The target was the glycine cleavage system H protein from Pseudomonadota.

Target sequence: MHSDYPEDRLYHPDALWLMPQGDGEALIGINHHAQKSLGPVMFVDLPRVGAGIRQHAPLGTIESRKAVSDMIAPASGTVLAVNPRLRGEPALLNSDPYGEGWALRVRLAAPADSSGLLAAGDYVKQLVGTGGR

Starting minibinder: MERRTRLTLANGRILYIEATKREARSGRPFFLLALEDEDGNALRYFSEDAEEDEELTEERFRSLSREFVEALRERYPEYASLEIEFE

Folding the sequences together gives this model.
């Protein structure tokens, strides 16, 4: 279903999305594939406000009963905010990964650099070509 | 240290909160609370950051449990009548 991968944002091959917010800011979260693969989430380990993140490097982890997975940063920048609801409601990552389940808001280190990021259609092609991960 | 409390719904159903201090892969400590049915199946989770030397005291557990139950009541109609029975 195409609504599983909204077209208004970009996707890192390792499943995090990035949605520009203007003024050099962006929201970051996990996509449908990631939340489905993890199952019910128990804990999310996110960087602190003020921390740096670097594109293609781990920024944090997600723990579910099935797995502990790295969150791979879709862009470089500085953390402006973390979603305060993910402590009390980690299931938001499963039920609303693109909305209320957002993870970070960041100040981008450079203007939106699309190298290494995919539009929704290209991300979906990647999943189909590799067996639908 | 694990801590546990019993919950009741208006329909008589019994649930539990079980809480423990855990350590994330990064080494960062946190408290994990699970809402469980009588068979021990985890239904919902709540987590909160912990300080390195912070213990899950009875006072902390009660505070976190109230916070968890409030969130459950707000978000899930099936839990709107949930009440905590502290020991």
């Amino acid at each position: 279903m195409h609504s599983d991968y909204p077209e208004d944002r970009l996707y890192h091959p390792d499943a995090l999305w990035l949605m520009p917010q203007g003024d050099g800011e962006a929201l970051i979260g996990i996509n449908h594939h990631a939340q489905k693969s993890l199952g019910p989430v128990m804990f999310v380990d996110l960087p602190r406000v003020g921390a740096g993140i670097r594109q293609h490097a781990p920024l944090g982890t997600i723990e579910s009963r099935k797995a502990v997975s790295d969150m791979i940063a879709p862009a470089s920048g500085t953390v402006l905010a973390v979603n305060p609801r993910l402590r009390g409601e980690p299931a938001l990552l499963n039920s609303d990964p693109y909305g209320e389940g957002w993870a970070l808001r960041v100040r981008l280190a450079a203007p939106a650099d699309s190298s290494g990021l995919l539009a929704a259609g290209d991300y979906v092609k990647q999943l189909v070509g590799t067996g639908g991960r | 240290m694990e801590r546990r409390t019993r919950l009741t719904l208006a329909n008589g159903r019994i649930l539990y909160i079980e809480a423990t201090k855990r350590e994330a892969r990064s080494g960062r400590p946190f408290f994990l609370l699970a809402l469980e049915d009588e068979d021990g199946n985890a239904l919902r989770y709540f987590s909160e950051d912990a300080e390195e030397d912070e213990e899950l005291t009875e006072e902390r557990f009660r505070s976190l449990s109230r916070e968890f139950v409030e969130a459950l009541r707000e978000r899930y109609p099936e839990y709107a009548s949930l009440e905590i029975e502290f020991e």

All the structures and effects described here were predicted by computation, and none was measured in an experiment.

The first mutant carried L32D, on the binder's third strand, where the leucine rested against target M42. It was predicted to bind much more weakly than the start, which remained the working design. No reliable binding pose emerged, probably because a charged aspartate pays heavily for giving up water to sit beside a nonpolar methionine.

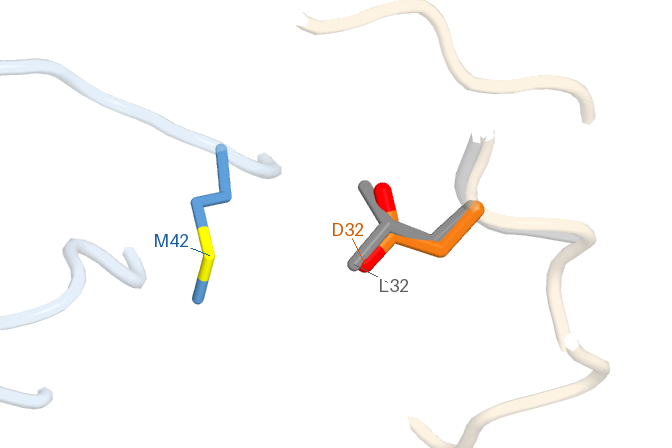
L32D is laid onto the earlier design's pose near target M42, with the old side chain in gray, the new one in orange and the target in blue. The close-ups each come from a single predicted structure, whose polar contacts are dashed; the discussion ignores those that don't recur across predictions.

The next mutant paired L32I, at that same contact with target M42, with A71I in the first helix, where the alanine had no steady partner. Predicted affinity was far higher, and this became the working design. Binder I32 still touched target M42, while I71 now reached target G88 and E89. The added packing was a plausible source of the gain, although the two mutations arrived together.

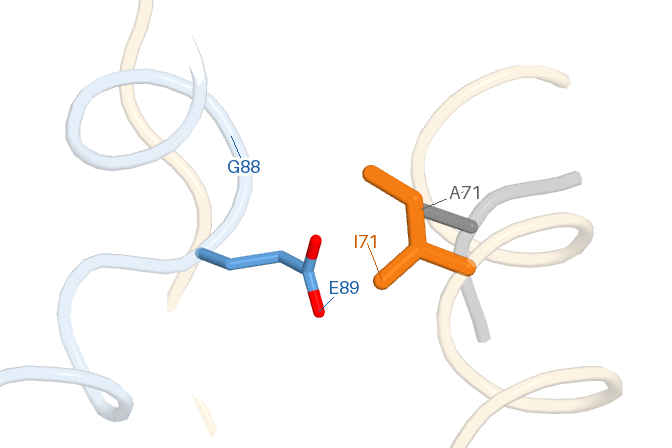
A71I is shown with target G88 and E89.

Then came R28V with S47T. Binder R28, on the third strand, formed a salt bridge with target D45. Binder S47, on the fourth, lay against target F43 and hydrogen-bonded to the backbone of target R87. The pair was expected to reduce affinity sharply, and the complex could not be modelled with confidence. Valine cannot make the salt bridge, and threonine's extra methyl may have crowded the closely paired backbones.

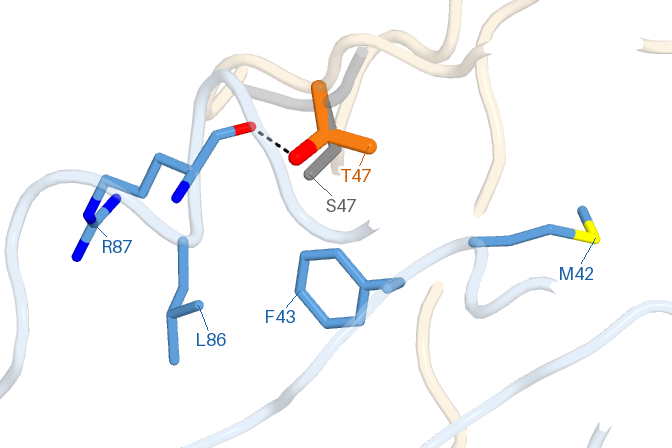
S47T appears among target M42, F43, L86 and R87.

Another mutant combined R22V, replacing a second-strand arginine that paired with target E63, and F30W, replacing a third-strand phenylalanine that leaned on target F43. It badly underperformed the working design in silico and gave no dependable pose. The lost charge pair, the bulkier ring or both could have been responsible.

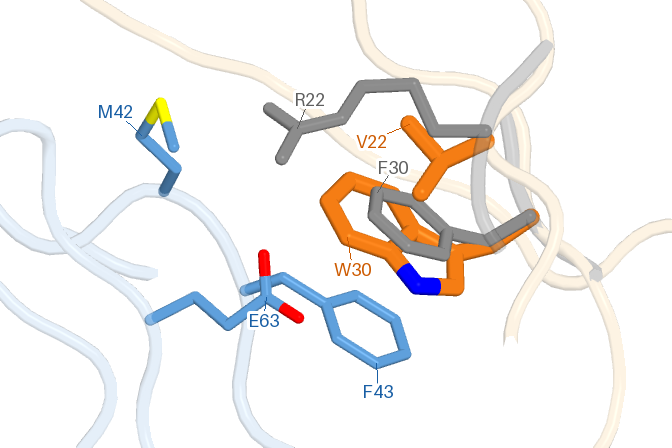
F30W and R22V are overlaid on the earlier pose beside target M42, F43 and E63.

F30L changed that same neighbour of target F43, this time alongside Y76F, at a loop tyrosine that only grazed target A91. This mutant was predicted to bind more tightly, and both mutations joined the working design. Binder L30 kept the contact with target F43, and F76 merely brushed target E89. Nearby, binder I32 shifted from target M42 to F43, binder R25 gained packing against target T61, and binder F46 against target R87. Binder S47 gave up its contact with target F43 and a hydrogen bond to R87. The smaller leucine may have let the sheet settle differently, though Y76F could also have contributed.

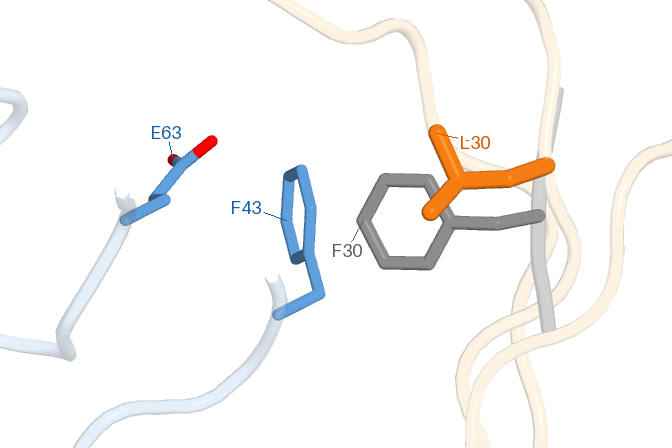
F30L is shown next to target F43 and E63.

S26N and I32V were tried together. Binder S26, in the loop between the second and third strands, hydrogen-bonded to target D45, and I32 lay against target F43. Predicted affinity was much lower, with no convincing placement of the binder. Asparagine may have been too long to reproduce the serine's hydrogen bond, while valine offered less nonpolar surface.

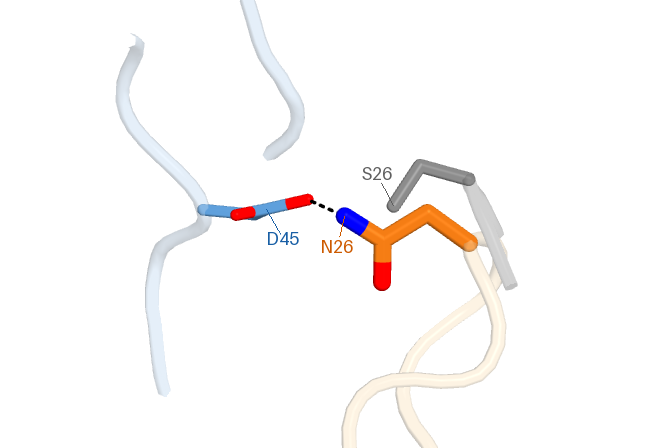
S26N is drawn with target D45.

R22Y, on its own, replaced the second-strand arginine that formed a salt bridge with target E63. The mutation was predicted to diminish binding greatly. Yet the tyrosine packed against target F43 and E63 and hydrogen-bonded to the glutamate, and binder Y45 picked up target V41. Meanwhile, binder A24 lost touch with target D45, and binder D49 lost a salt bridge to target R48. The likely lesson was that a neutral hydrogen bond, even with extra packing, made a poor substitute for positive charge here.

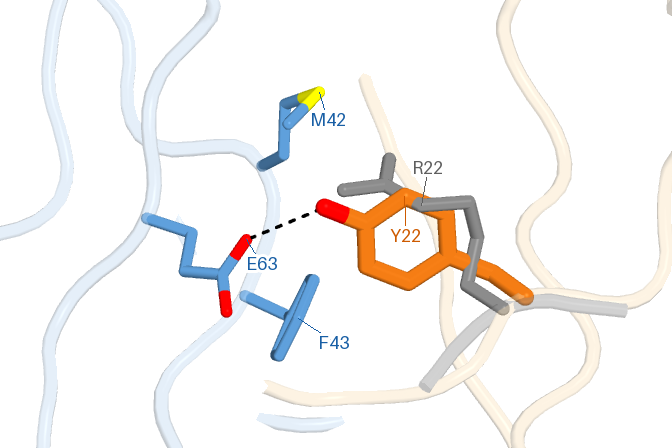
R22Y is shown with target M42, F43 and E63.

S47D altered the fourth-strand serine whose backbone hydrogen-bonded to that of target R87. This mutant was predicted to bind far more weakly, and its position on the target was uncertain. Where two backbones approach so closely, there was probably little room for a carboxylate and the water it needs.

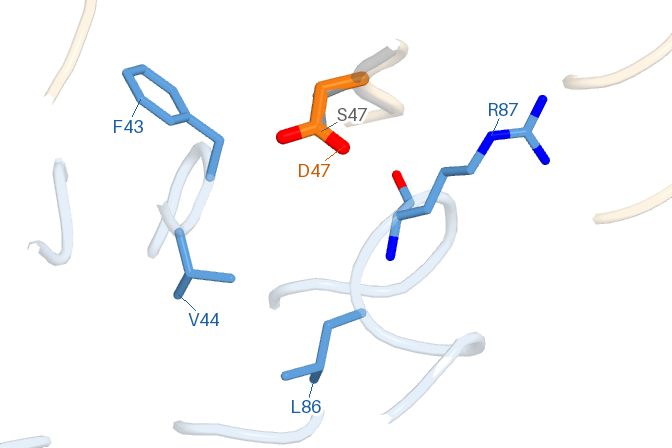
S47D is placed on the earlier pose among target F43, V44, L86 and R87.

One position back along the strand, F46S replaced a ring that lay across target R87 and G88. It was expected to reduce affinity substantially. The serine touched only G88, and salt bridges disappeared between binder D49 and target R48 and between binder E67 and target R87. The large ring seemed to cover this patch, and perhaps steady the surrounding contacts, in a way a small polar group could not.

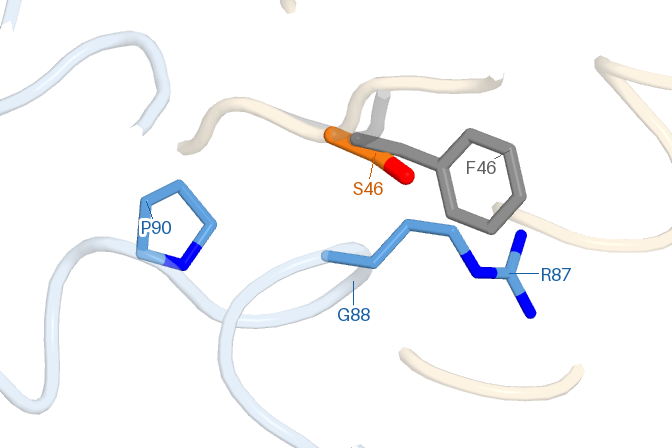
F46S appears beside target R87, G88 and P90.

The next mutant joined I32V, at the contact with target F43, to E67D, at the first-helix glutamate that paired with target R87. Its predicted affinity was lower than the working design's. Binder V32 still reached target F43, but D67 had no steady partner, presumably because aspartate is shorter. Binder D49 switched from target R48 to R87, and binder F46 lost its packing on that arginine. New contacts from binder E36 to target R65 and from binder Y45 to target V41 did not compensate. I32V had fared worse in the company of S26N, which cast suspicion on that loop mutation.

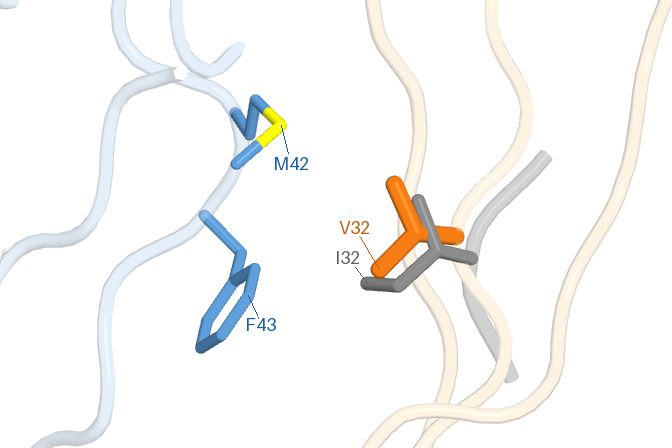
I32V is shown with target M42 and F43.

S26K and R28T changed two partners of target D45 at once. The loop serine hydrogen-bonded to it, while the third-strand arginine packed and paired with it, also bonding to the backbone of target L46 and sitting near the like charge of target R48. In silico, the mutant underperformed by a wide margin, and no trustworthy complex was found. A lysine in the loop apparently could not replace the arrangement of serine and arginine around that aspartate.

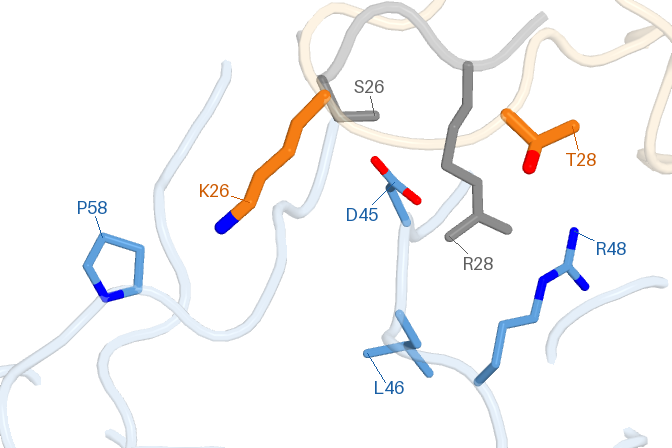
R28T and S26K are overlaid on the earlier pose with target D45, L46, R48 and P58.

Y45R came with R75M. Binder Y45, on the fourth strand, rested on target M42 and P90. Binder R75, in the first helix, packed against target E89 and formed a salt bridge with it, close to the positive charge of target R85. Together the mutations were predicted to diminish binding severely, leaving no well-defined pose. One put a charge against nonpolar residues and the other removed a charge pair, so either could have been costly.

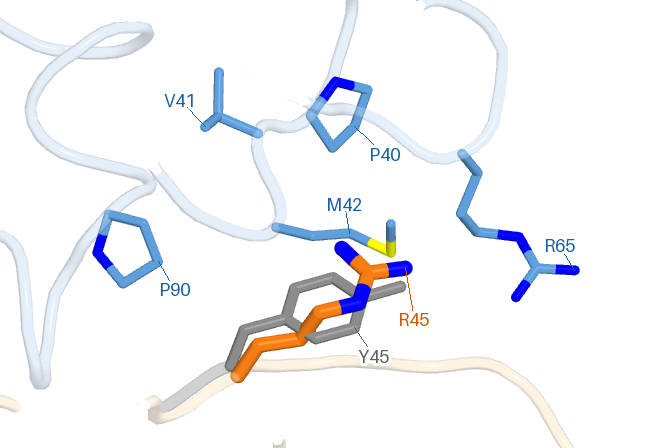
Y45R is set on the earlier pose near target P40, V41, M42, R65 and P90.

S26A removed only the loop hydroxyl that hydrogen-bonded to target D45. Predicted affinity was far lower. The alanine made just a glancing contact with the aspartate, and no other contacts changed, which pointed to that hydrogen bond as an important part of the interface.

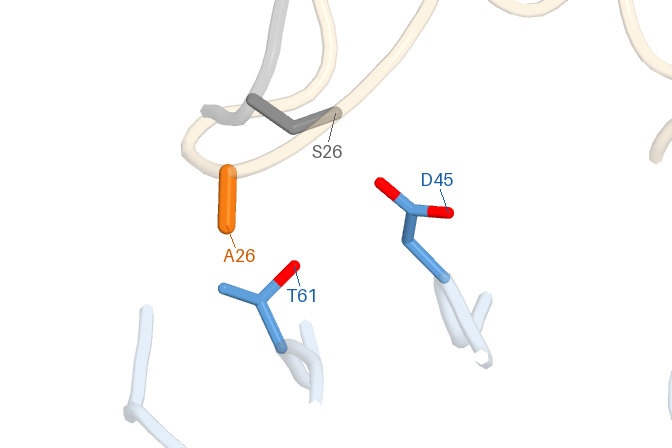
S26A is shown beside target D45 and T61.

R75W replaced the helix arginine that paired with target E89 near target R85. The mutant was predicted to bind much more weakly. Tryptophan packed against both residues and hydrogen-bonded to E89, which also gained packing from binder F76 while losing it from I71. As at binder position 22, the salt bridge appeared to be worth more than an aromatic ring with a hydrogen bond, even with a like charge nearby.

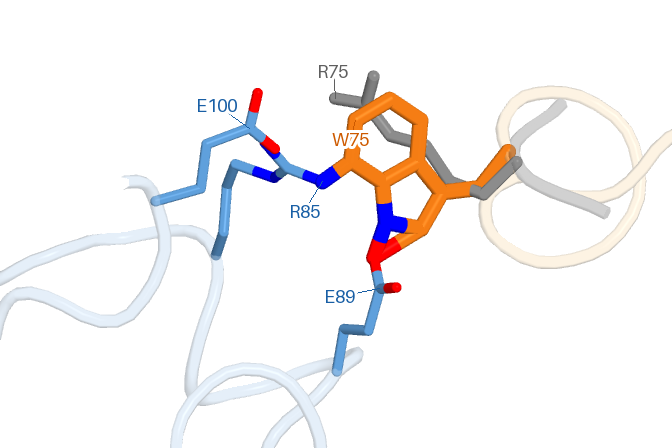
R75W is drawn with target R85, E89 and E100.

I32L put the starting leucine back on the third strand, where isoleucine was touching target F43. It was expected to enhance affinity, and it was carried into the working design. The leucine reached both target M42 and F43, although binder D49 lost its salt bridge with target R48. Branching farther from the backbone probably helped leucine span the two side chains. This also suggested that A71I had driven the earlier gain when paired with L32I, though the neighbouring position 30 had changed since then.

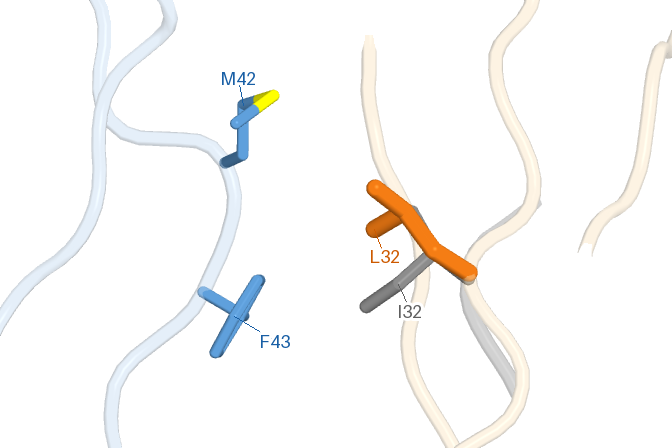
I32L appears with target M42 and F43.

L30V and E67D shortened the third-strand leucine on target F43 and the helix glutamate paired with target R87. This mutant underperformed the working design heavily in silico and could not be placed reliably. Both side chains may have fallen short of their partners. E67D had been less damaging alongside I32V, hinting that valine at position 30 added to the cost.

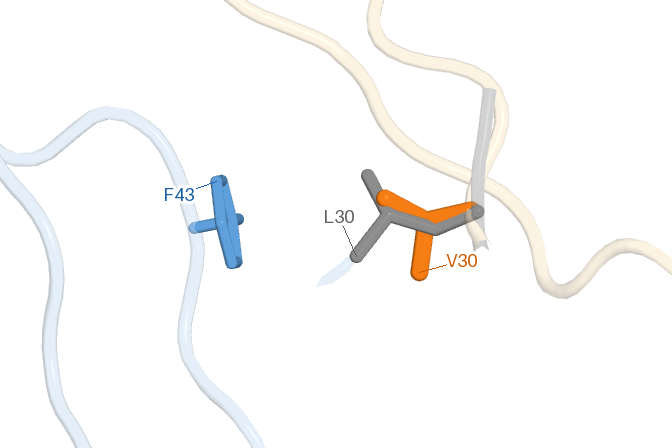
L30V is laid onto the earlier pose next to target F43.

Another mutant carried R13E, at a second-strand arginine with no steady target contact, and L30Y, again at the leucine against target F43. Its predicted affinity was much lower. Binder E13 also had no steady partner, while Y30 touched target F43 and hydrogen-bonded to target E63, and binder L32 lost its contact with F43. The tyrosine may have disturbed the packing that the two leucines shared, although a longer-range effect of the charge reversal could not be excluded.

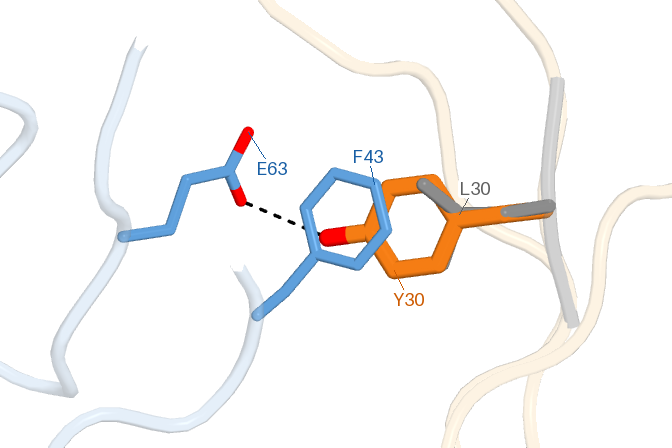
L30Y is shown with target F43 and E63.

Y45Q and R75K replaced the fourth-strand tyrosine on target M42 and the helix arginine paired with target E89. The combination was predicted to diminish binding strongly, and no credible pose resulted. Glutamine probably covered the methionine poorly, and lysine, though still positive, may have lacked arginine's reach and geometry. Their separate effects remained unknown.

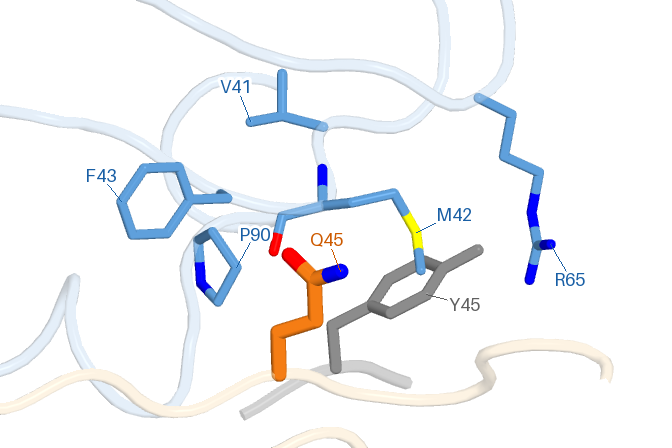
Y45Q appears among target V41, M42, F43, R65 and P90.

The best design overall was therefore the working design that emerged from I32L. It differed from the start by F30L, A71I and Y76F, had a confidently modelled interface, and was predicted to bind far more tightly.

Final sequence: MERRTRLTLANGRILYIEATKREARSGRPLFLLALEDEDGNALRYFSEDAEEDEELTEERFRSLSREFVEILRERFPEYASLEIEFE

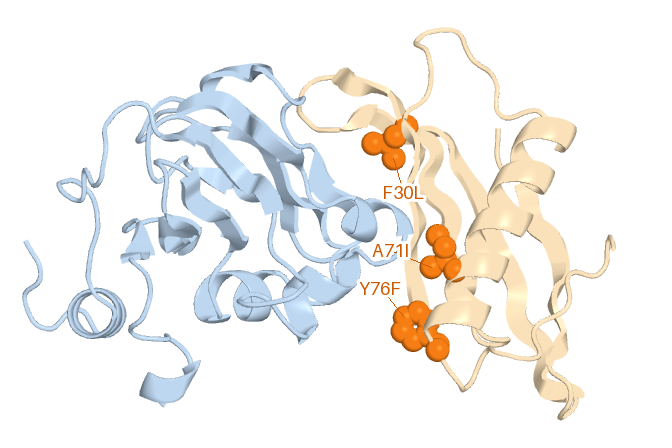
The whole final complex is shown with the target in pale blue, the binder in pale orange and the side chains that differ from the start as orange spheres.

So what did this target want from a binder? The predictions favored nonpolar cover for target M42 and F43, supplied by leucines at binder positions 30 and 32 and tyrosine at 45. They also favored a large ring at binder position 46, over target R87 and G88, and probably isoleucine at 71, against target E89. Small serines suited two sites: binder position 26, where the hydroxyl bonded to target D45, and position 47, where the backbone paired with target R87.

Around that packing, the predictions favored opposite charges with enough reach. Binder R22, R28 and R75 met target E63, D45 and E89, respectively, and binder E48 and E67 met target R87. Binder R25 paired with target D70 and lay against T61 and V68, although neither it nor E48 was mutated.

The clearest things to avoid, by these predictions, were aspartate at binder position 32 or 47, losing the hydroxyl at 26 or the ring at 46, and trading the arginine at 22 or 75 for an aromatic residue, even one that made new contacts. The double mutants argued, less directly, against valine, tyrosine or tryptophan at 30, against replacing R28 or Y45, and against shortening E67.